The target was an AcrR family transcriptional regulator from Microbacteriaceae.

Target sequence: MAAPRTKYGTGREMLLEAAVRVVAQHGLHGMTFRKVADEAGVNNSLVSHHFGSLPALAAGALDWSVSTALRDSHLPAFADSEQEYRDALRSTLADELDLHVYQYEMVLEASRDESLRPQIVDLYARYTAEIERSVFGDQPSRADRAAARAIFAAIDGLVLQFVGGAITPEDFDESVSAIWRYAESIRAGEAS

Starting nanobody, numbered sequentially along the chain: QVQLVESGGGLVQAGGSLRLSCAASGFTISNAFVWWYRQAPGKEREWVAAILFSHHRKWYADSVKGRFTISRDNAKNTVYLQMNSLKPEDTAVYYCNVVVRRRGSSGGSYWGQGTQVTVSA

Predicted structure:
């Protein structure tokens, strides 16, 4: 039985995305091979064959979620207008919310499972590096790298607040605009 | 290709009701993140309501909470804004907005042309 090509590519990728959706809905400790198989529409034995263990599945899904978000992200639109930045972040909420929920579950799990920490370090390094490149280009100063981490932390915190139901979409938009103006002032060298 | 058309506005007395429609073509609106705004003459555009259908989450501005409700008709690819207990301060042009994103390209922000709602005292 070959997994049909769907919106997400290979059969392995289908399972990783299914794992992300299962965890986003049920939490990390609610994930089982059966739930992932049901979500993906495949036989339970196919999931266990591909991954061997739930920890291996969880680690694979985490890496996939970061690679997918960065491949498809429009976050580098800092070179564009404030409105285009808001639109990019709205797209992230519309299309990638489950990926971010999954990542938050895994970040919190890493506080209890030391074996996850290298992946969490990598996750934040990859996101921060993307903001460094998009805002400051190829040769960021030490101060630019600190600013990039601050910018990512602000975006990350807004998404977390939105996921948790603490802010409205309008609150989200207004705060994204504030972040864009901060990043633009630094990029233009106004505060150097 | 992506198109939004609002309709359903009109003149209504205070306490009345209207149902606005946002009809879409070029994408499936009922799976989107749909935002409603309004703009009264001489004022800045104001957010009114939003819905993220994929996660069954709806939001309303405090000024309309309890009076306005978002719904959909998948067969007509249309999102509705039901407006009850209308007040003169609800008088505005109402717009729907979505951001459509395609893999490997920038998304676009799409607005309808707006529909006028006038609430008389």

All structures and binding outcomes described here were predicted from modeled interfaces, and none was measured.

## Gly107→Ala

Gly107→Ala, in the binder's CDR3, was predicted to be advantageous. Glycine had made no lasting contact, whereas the new methyl group rested against target Asp87. Alanine also restricts backbone freedom, so it may have steadied the loop while adding a little contact surface. The gain came even though binder Arg103 lost its salt bridge to target Asp72 and binder Arg101 stopped packing against target Ser91. This mutant became the working design.

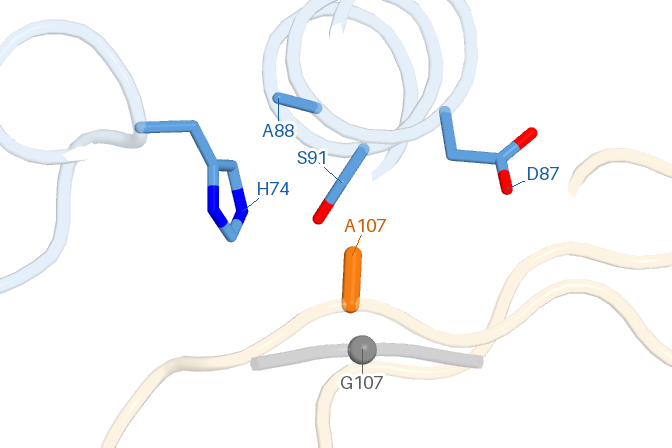
Gly107→Ala near target His74, Asp87, Ala88 and Ser91, with the old side chain in gray, the new one in orange and target residues in blue. Only one of the repeated predictions is pictured each time, with dashes for its possible hydrogen bonds; the description keeps to bonds found in a majority of the models.

## Ser105→Glu

Ser105→Glu, in the same loop, was predicted to be tolerated, ranking about level with the working design. Neither serine nor glutamate engaged the target steadily, so the added negative charge apparently had little to attract or repel. Serine was kept.

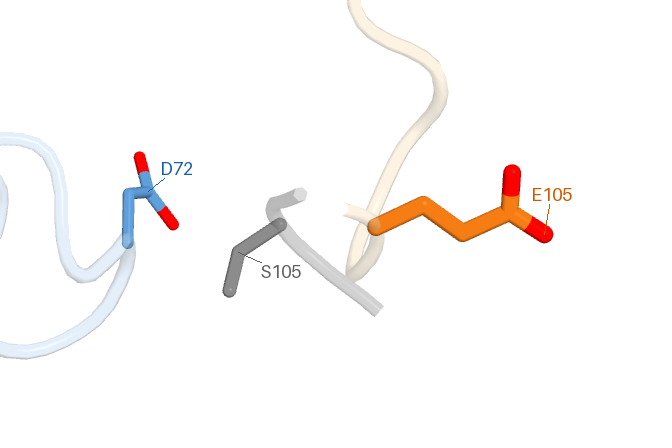
Ser105→Glu, shown with target Asp72.

## Ser105→Arg

With Ser105→Arg, the computed ranking was essentially unchanged. The arginine only grazed target His74, while binder Arg101 lost its hydrogen bond and packing with that histidine. Either charge could thus occupy position 105, as expected of a site at the fringe of the interface. The working design stayed as it was.

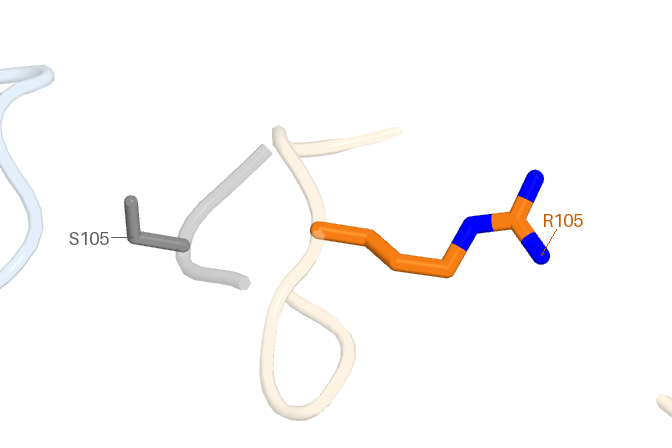
Ser105→Arg, with the old binder laid onto the new pose and no target residue near enough to be drawn.

## Ser109→Asn

The CDR3 mutant Ser109→Asn was predicted to bind better. Serine had only brushed target Asp87, but asparagine lay against it and formed a hydrogen bond. The amide reaches farther than a serine hydroxyl and is a good donor to a carboxylate, which plausibly explained the gain. Binder Arg101 lost a hydrogen bond to target Ser91 along the way. Asn109 joined Ala107 in the working design.

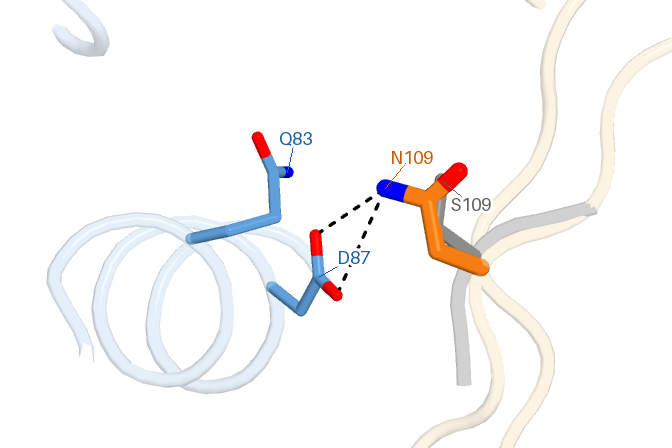
Ser109→Asn beside target Gln83 and Asp87.

## Ser105→Arg with Asn109 present

Ser105→Arg, now made in the updated working design, was computed to be neutral. As before, the arginine made only glancing contact with target His74. Elsewhere, binder Arg101 gained contact with target Asp95, and binder Trp47 lost contact with target Pro169. These shifts had no clear net effect, and the mutation was not retained.

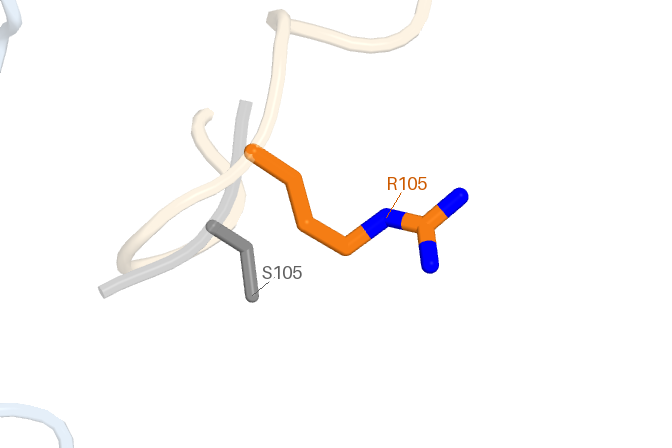
Ser105→Arg, with no target residue close enough to be shown.

## Asn97→Leu

Asn97→Leu, at the base of CDR3, was predicted to be severely damaging. Asparagine had hydrogen-bonded to target Arg90. Leucine is similar in size and still touched the arginine, but it offered no acceptor, probably leaving a partly buried charge short of a polar partner. Binder Phe33 also lost contact with Arg90, and binder Val99 with target Asp87. New contacts farther along CDR3, including a salt bridge from Arg103 to target Asp72, did not compensate. Asn97 stayed.

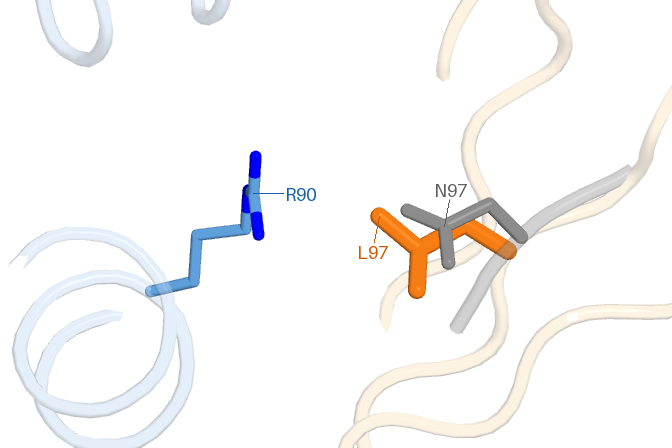
Asn97→Leu next to target Arg90.

## His55→Tyr

In CDR2, His55→Tyr ranked about the same as the working design. Histidine had leaned on target Leu97 and hydrogen-bonded to target Asp98. Tyrosine, another ring bearing a donor, preserved both interactions and added packing against Asp98. The extra contact brought no predicted benefit, and histidine remained.

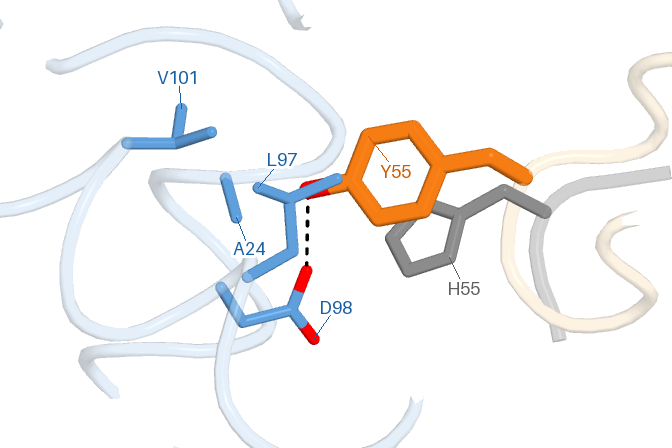
His55→Tyr among target Ala24, Leu97, Asp98 and Val101.

## His55→Phe

His55→Phe was likewise predicted to be tolerated. Phenylalanine kept the contact with target Leu97 but could not hydrogen-bond to target Asp98. That bond therefore seemed dispensable, perhaps because water could serve the aspartate equally well. What the residues tried here shared was a ring against Leu97. The working design was unaltered.

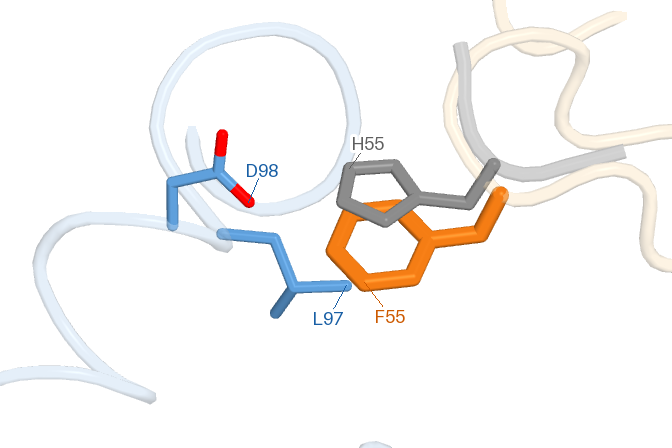
His55→Phe with target Leu97 and Asp98.

## Arg101→Ser

By the model, the CDR3 mutant Arg101→Ser was about as likely to bind as the working design. Arginine had supplied a hydrogen bond to target His74 and a salt bridge to target Glu96, whereas serine merely skimmed target Ser91 and Asp95. Binder Arg103, however, settled against target Asp72 and formed a salt bridge, which may have offset the loss. The mutation was not carried forward.

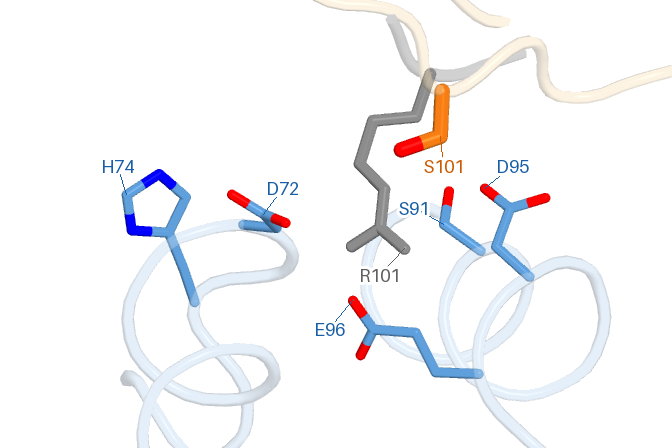
Arg101→Ser amid target Asp72, His74, Ser91, Asp95 and Glu96.

## Ser106→Ala

Ser106→Ala made no appreciable difference to predicted binding. Neither side chain at this CDR3 position held a contact with the target, so the hydroxyl appeared to have no interface role. Binder Arg101 picked up a hydrogen bond to target Ser91 and contact with target Asp95, without moving the ranking. Ser106 was left in place.

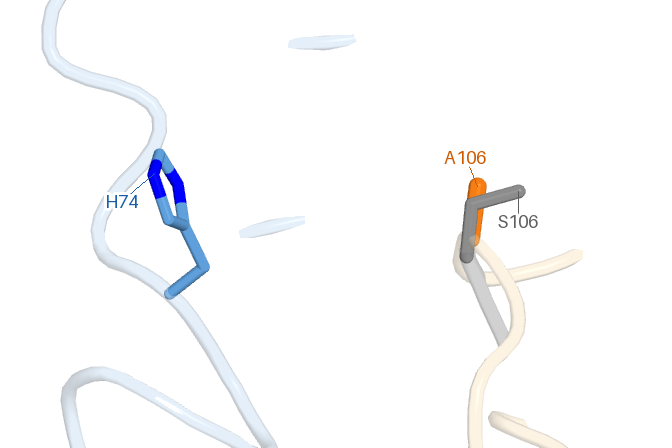
Ser106→Ala, shown with target His74.

## Arg101→Leu

Arg101→Leu was computed to be unfavorable. Leucine lay against target His74 and Ser91 but gave up arginine's hydrogen bond to His74 and its salt bridge to target Glu96. Serine had forfeited the same bonds without penalty, so their loss alone was an incomplete explanation. Leucine may have suited this polar, acidic patch poorly, and this time binder Arg103 gained no compensating salt bridge. Arginine was retained.

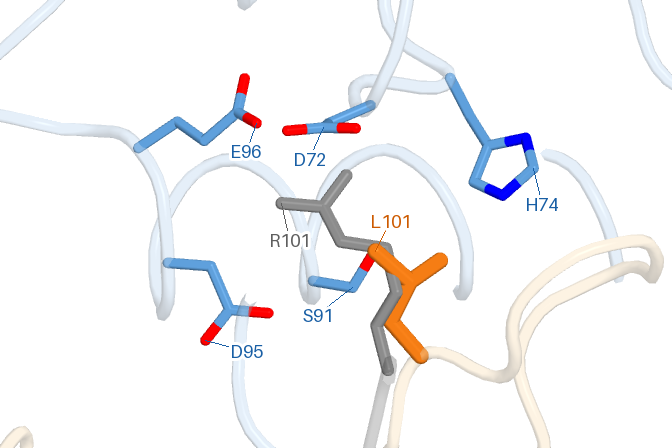
Arg101→Leu amid target Asp72, His74, Ser91, Asp95 and Glu96.

## Phe33→Leu

The CDR1 mutant Phe33→Leu was predicted to bind worse. The phenyl ring had spanned target Arg90, Leu93, Ala94, Phe162 and Pro169, and of these leucine reached only Leu93. Binder Trp47 and Ala50 also lost contact with Pro169, while binder Leu52 and Val99 made modest gains. Hydrophobicity alone seemed insufficient at this largely nonpolar site, which probably needed the breadth of the ring. Phe33 was kept.

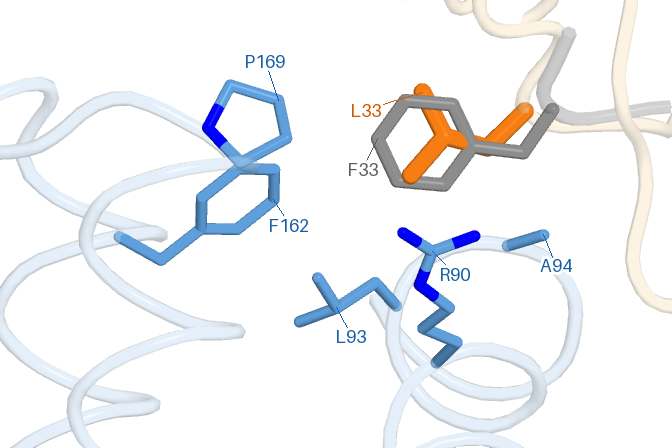
Phe33→Leu surrounded by target Arg90, Leu93, Ala94, Phe162 and Pro169.

## Arg57→Ser

Arg57→Ser, in CDR2, ranked worse than the working design. The long arginine side chain had donated a hydrogen bond to the backbone of target Phe162, while serine made no stable contact. Being polar was apparently not enough without the length to reach that backbone. A new hydrogen bond from binder Arg101 to target Ser91 did not make up the difference, and Arg57 remained.

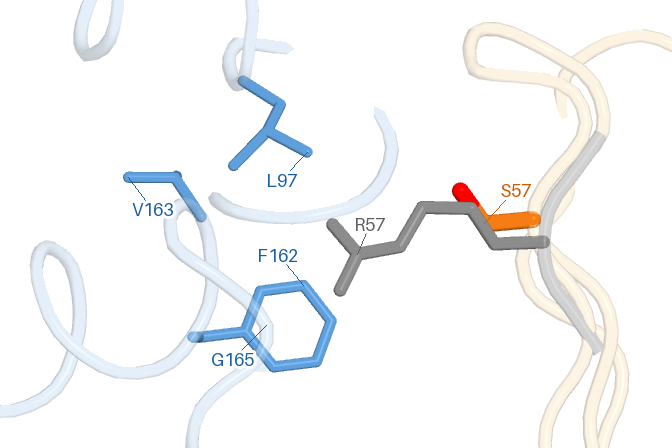
Arg57→Ser near target Leu97, Phe162, Val163 and Gly165.

## Val99→Tyr

The model found the CDR3 mutant Val99→Tyr much less likely to bind. Valine had nestled against target Asp87 and Arg90. Tyrosine kept Asp87 but exchanged Arg90 for target Ser91, and binder Ala50 lost contact with target Pro169. The ring may have been too bulky for the space against the target helix. The mutation was discarded.

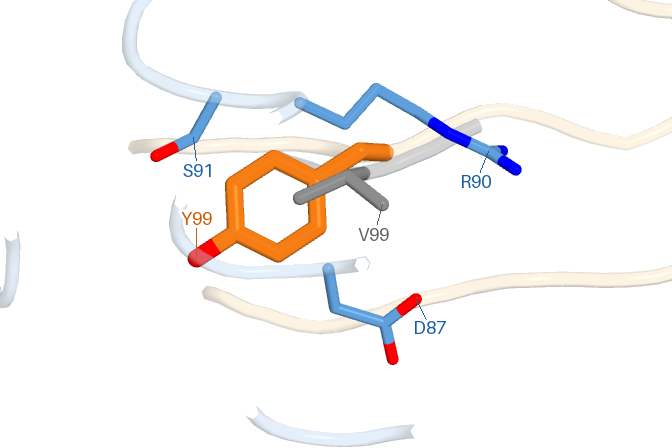
Val99→Tyr against target Asp87, Arg90 and Ser91.

## Val99→Leu

Val99→Leu was computed to be strongly unfavorable. The model could not place this mutant reliably on the target, so no new contacts could be compared with valine's fit against target Asp87 and Arg90. Leucine is only one carbon larger but branches farther from the backbone, which suggested a site sensitive to shape as well as size. Valine stayed.

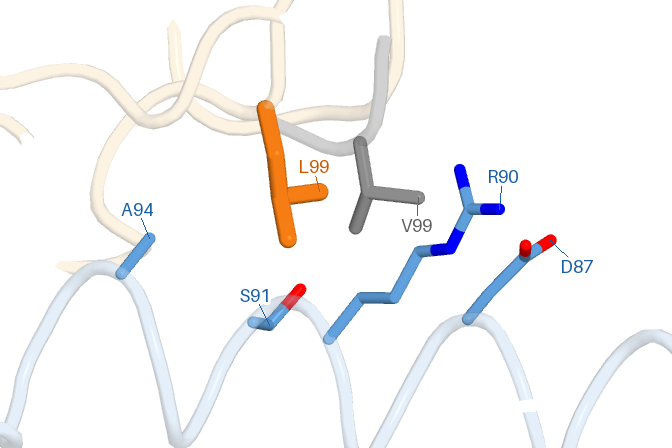
Val99→Leu with target Asp87, Arg90, Ser91 and Ala94.

## Leu52→Gly

Removing a CDR2 side chain with Leu52→Gly was predicted to be highly damaging. Leucine had rested on target Phe162, whereas glycine held no contact, and the binder shifted on the target. Binder Phe33 lost target Arg90 and Pro169, and binder Trp35 lost target Asp173, although binder Trp47 gained a backbone hydrogen bond to target Glu170. Leu52 probably braced the surrounding aromatic cluster, and glycine's flexibility may have added to the disruption. Leucine was kept.

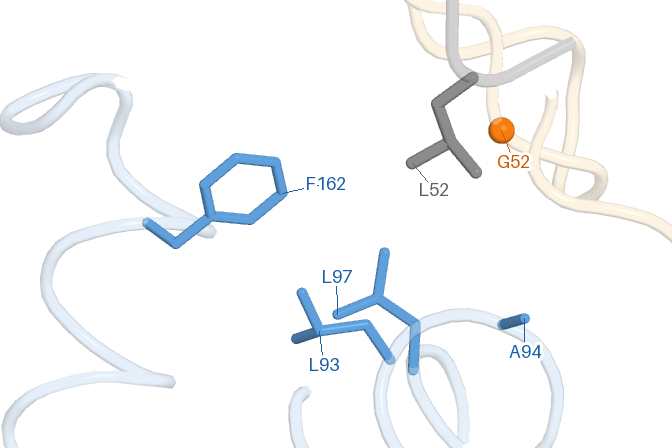
Leu52→Gly facing target Leu93, Ala94, Leu97 and Phe162.

## Val99→Trp

Val99→Trp ranked far worse than the working design. As with leucine, the modeled complex was too uncertain for its contacts to be interpreted. Every larger residue tried here had fared badly, consistent with a tight space beside target Asp87 and Arg90 that suited compact, β-branched valine. The working design kept Val99.

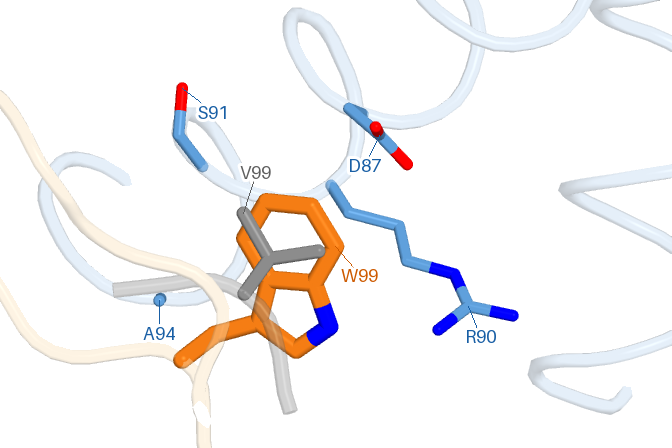
Val99→Trp with target Asp87, Arg90, Ser91 and Ala94.

## Ala107→His

Ala107→His was predicted to be tolerated, with no clear gain. In the working design, alanine lay only lightly against target Asp87 and Ser91. Histidine contacted target Ala88 and Ser91 and hydrogen-bonded to the latter. The site evidently had room for a ring, but the cost of ordering and desolvating it may have cancelled the added interactions. Ala107 was retained.

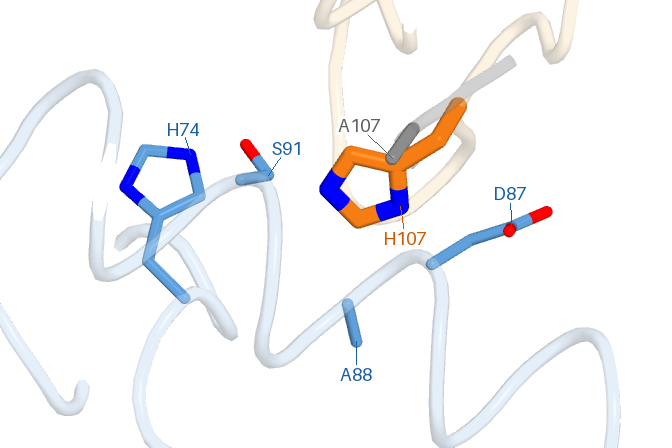
Ala107→His near target His74, Asp87, Ala88 and Ser91.

## The final design

The best design overall carried Gly107→Ala and Ser109→Asn. It was predicted to bind far better than the starting nanobody, and its interface was modeled with confidence.

Final sequence: QVQLVESGGGLVQAGGSLRLSCAASGFTISNAFVWWYRQAPGKEREWVAAILFSHHRKWYADSVKGRFTISRDNAKNTVYLQMNSLKPEDTAVYYCNVVVRRRGSSAGNYWGQGTQVTVSA

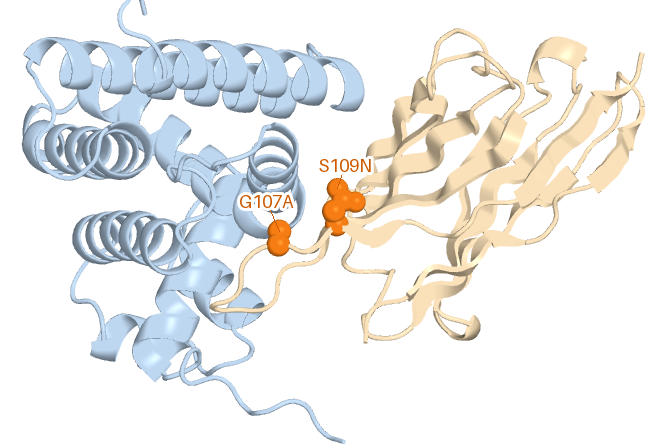
The whole final complex, with the target in pale blue, the binder in pale orange and the side chains that differ from the start as orange spheres.

## What the target wants from a binder

The predictions favored broad, well-fitted hydrophobic cover over target Leu93, Ala94, Phe162 and Pro169. The binder provided it with an aromatic ring at Phe33 and a substantial aliphatic side chain at Leu52. Its Trp35, Trp47, Ala50 and Trp59 also lined Pro169, though they were never mutated.

Polar partners mattered at particular sites. Target Arg90 took hydrogen bonds from binder Asn97 and framework Tyr37, and the backbone of target Phe162 was served by the long donor Arg57. Beside target Asp87, the model favored a compact valine at binder position 99, an amide at 109, and alanine or histidine in place of glycine at 107.

Other binder positions were more forgiving. Position 55 accepted each ring tried, position 101 accepted arginine or serine, and changes at 105 and 106 had little effect. The predictions argued against enlarging Val99, trimming Phe33, Leu52 or Arg57, and placing leucine in the polar surroundings of positions 97 and 101.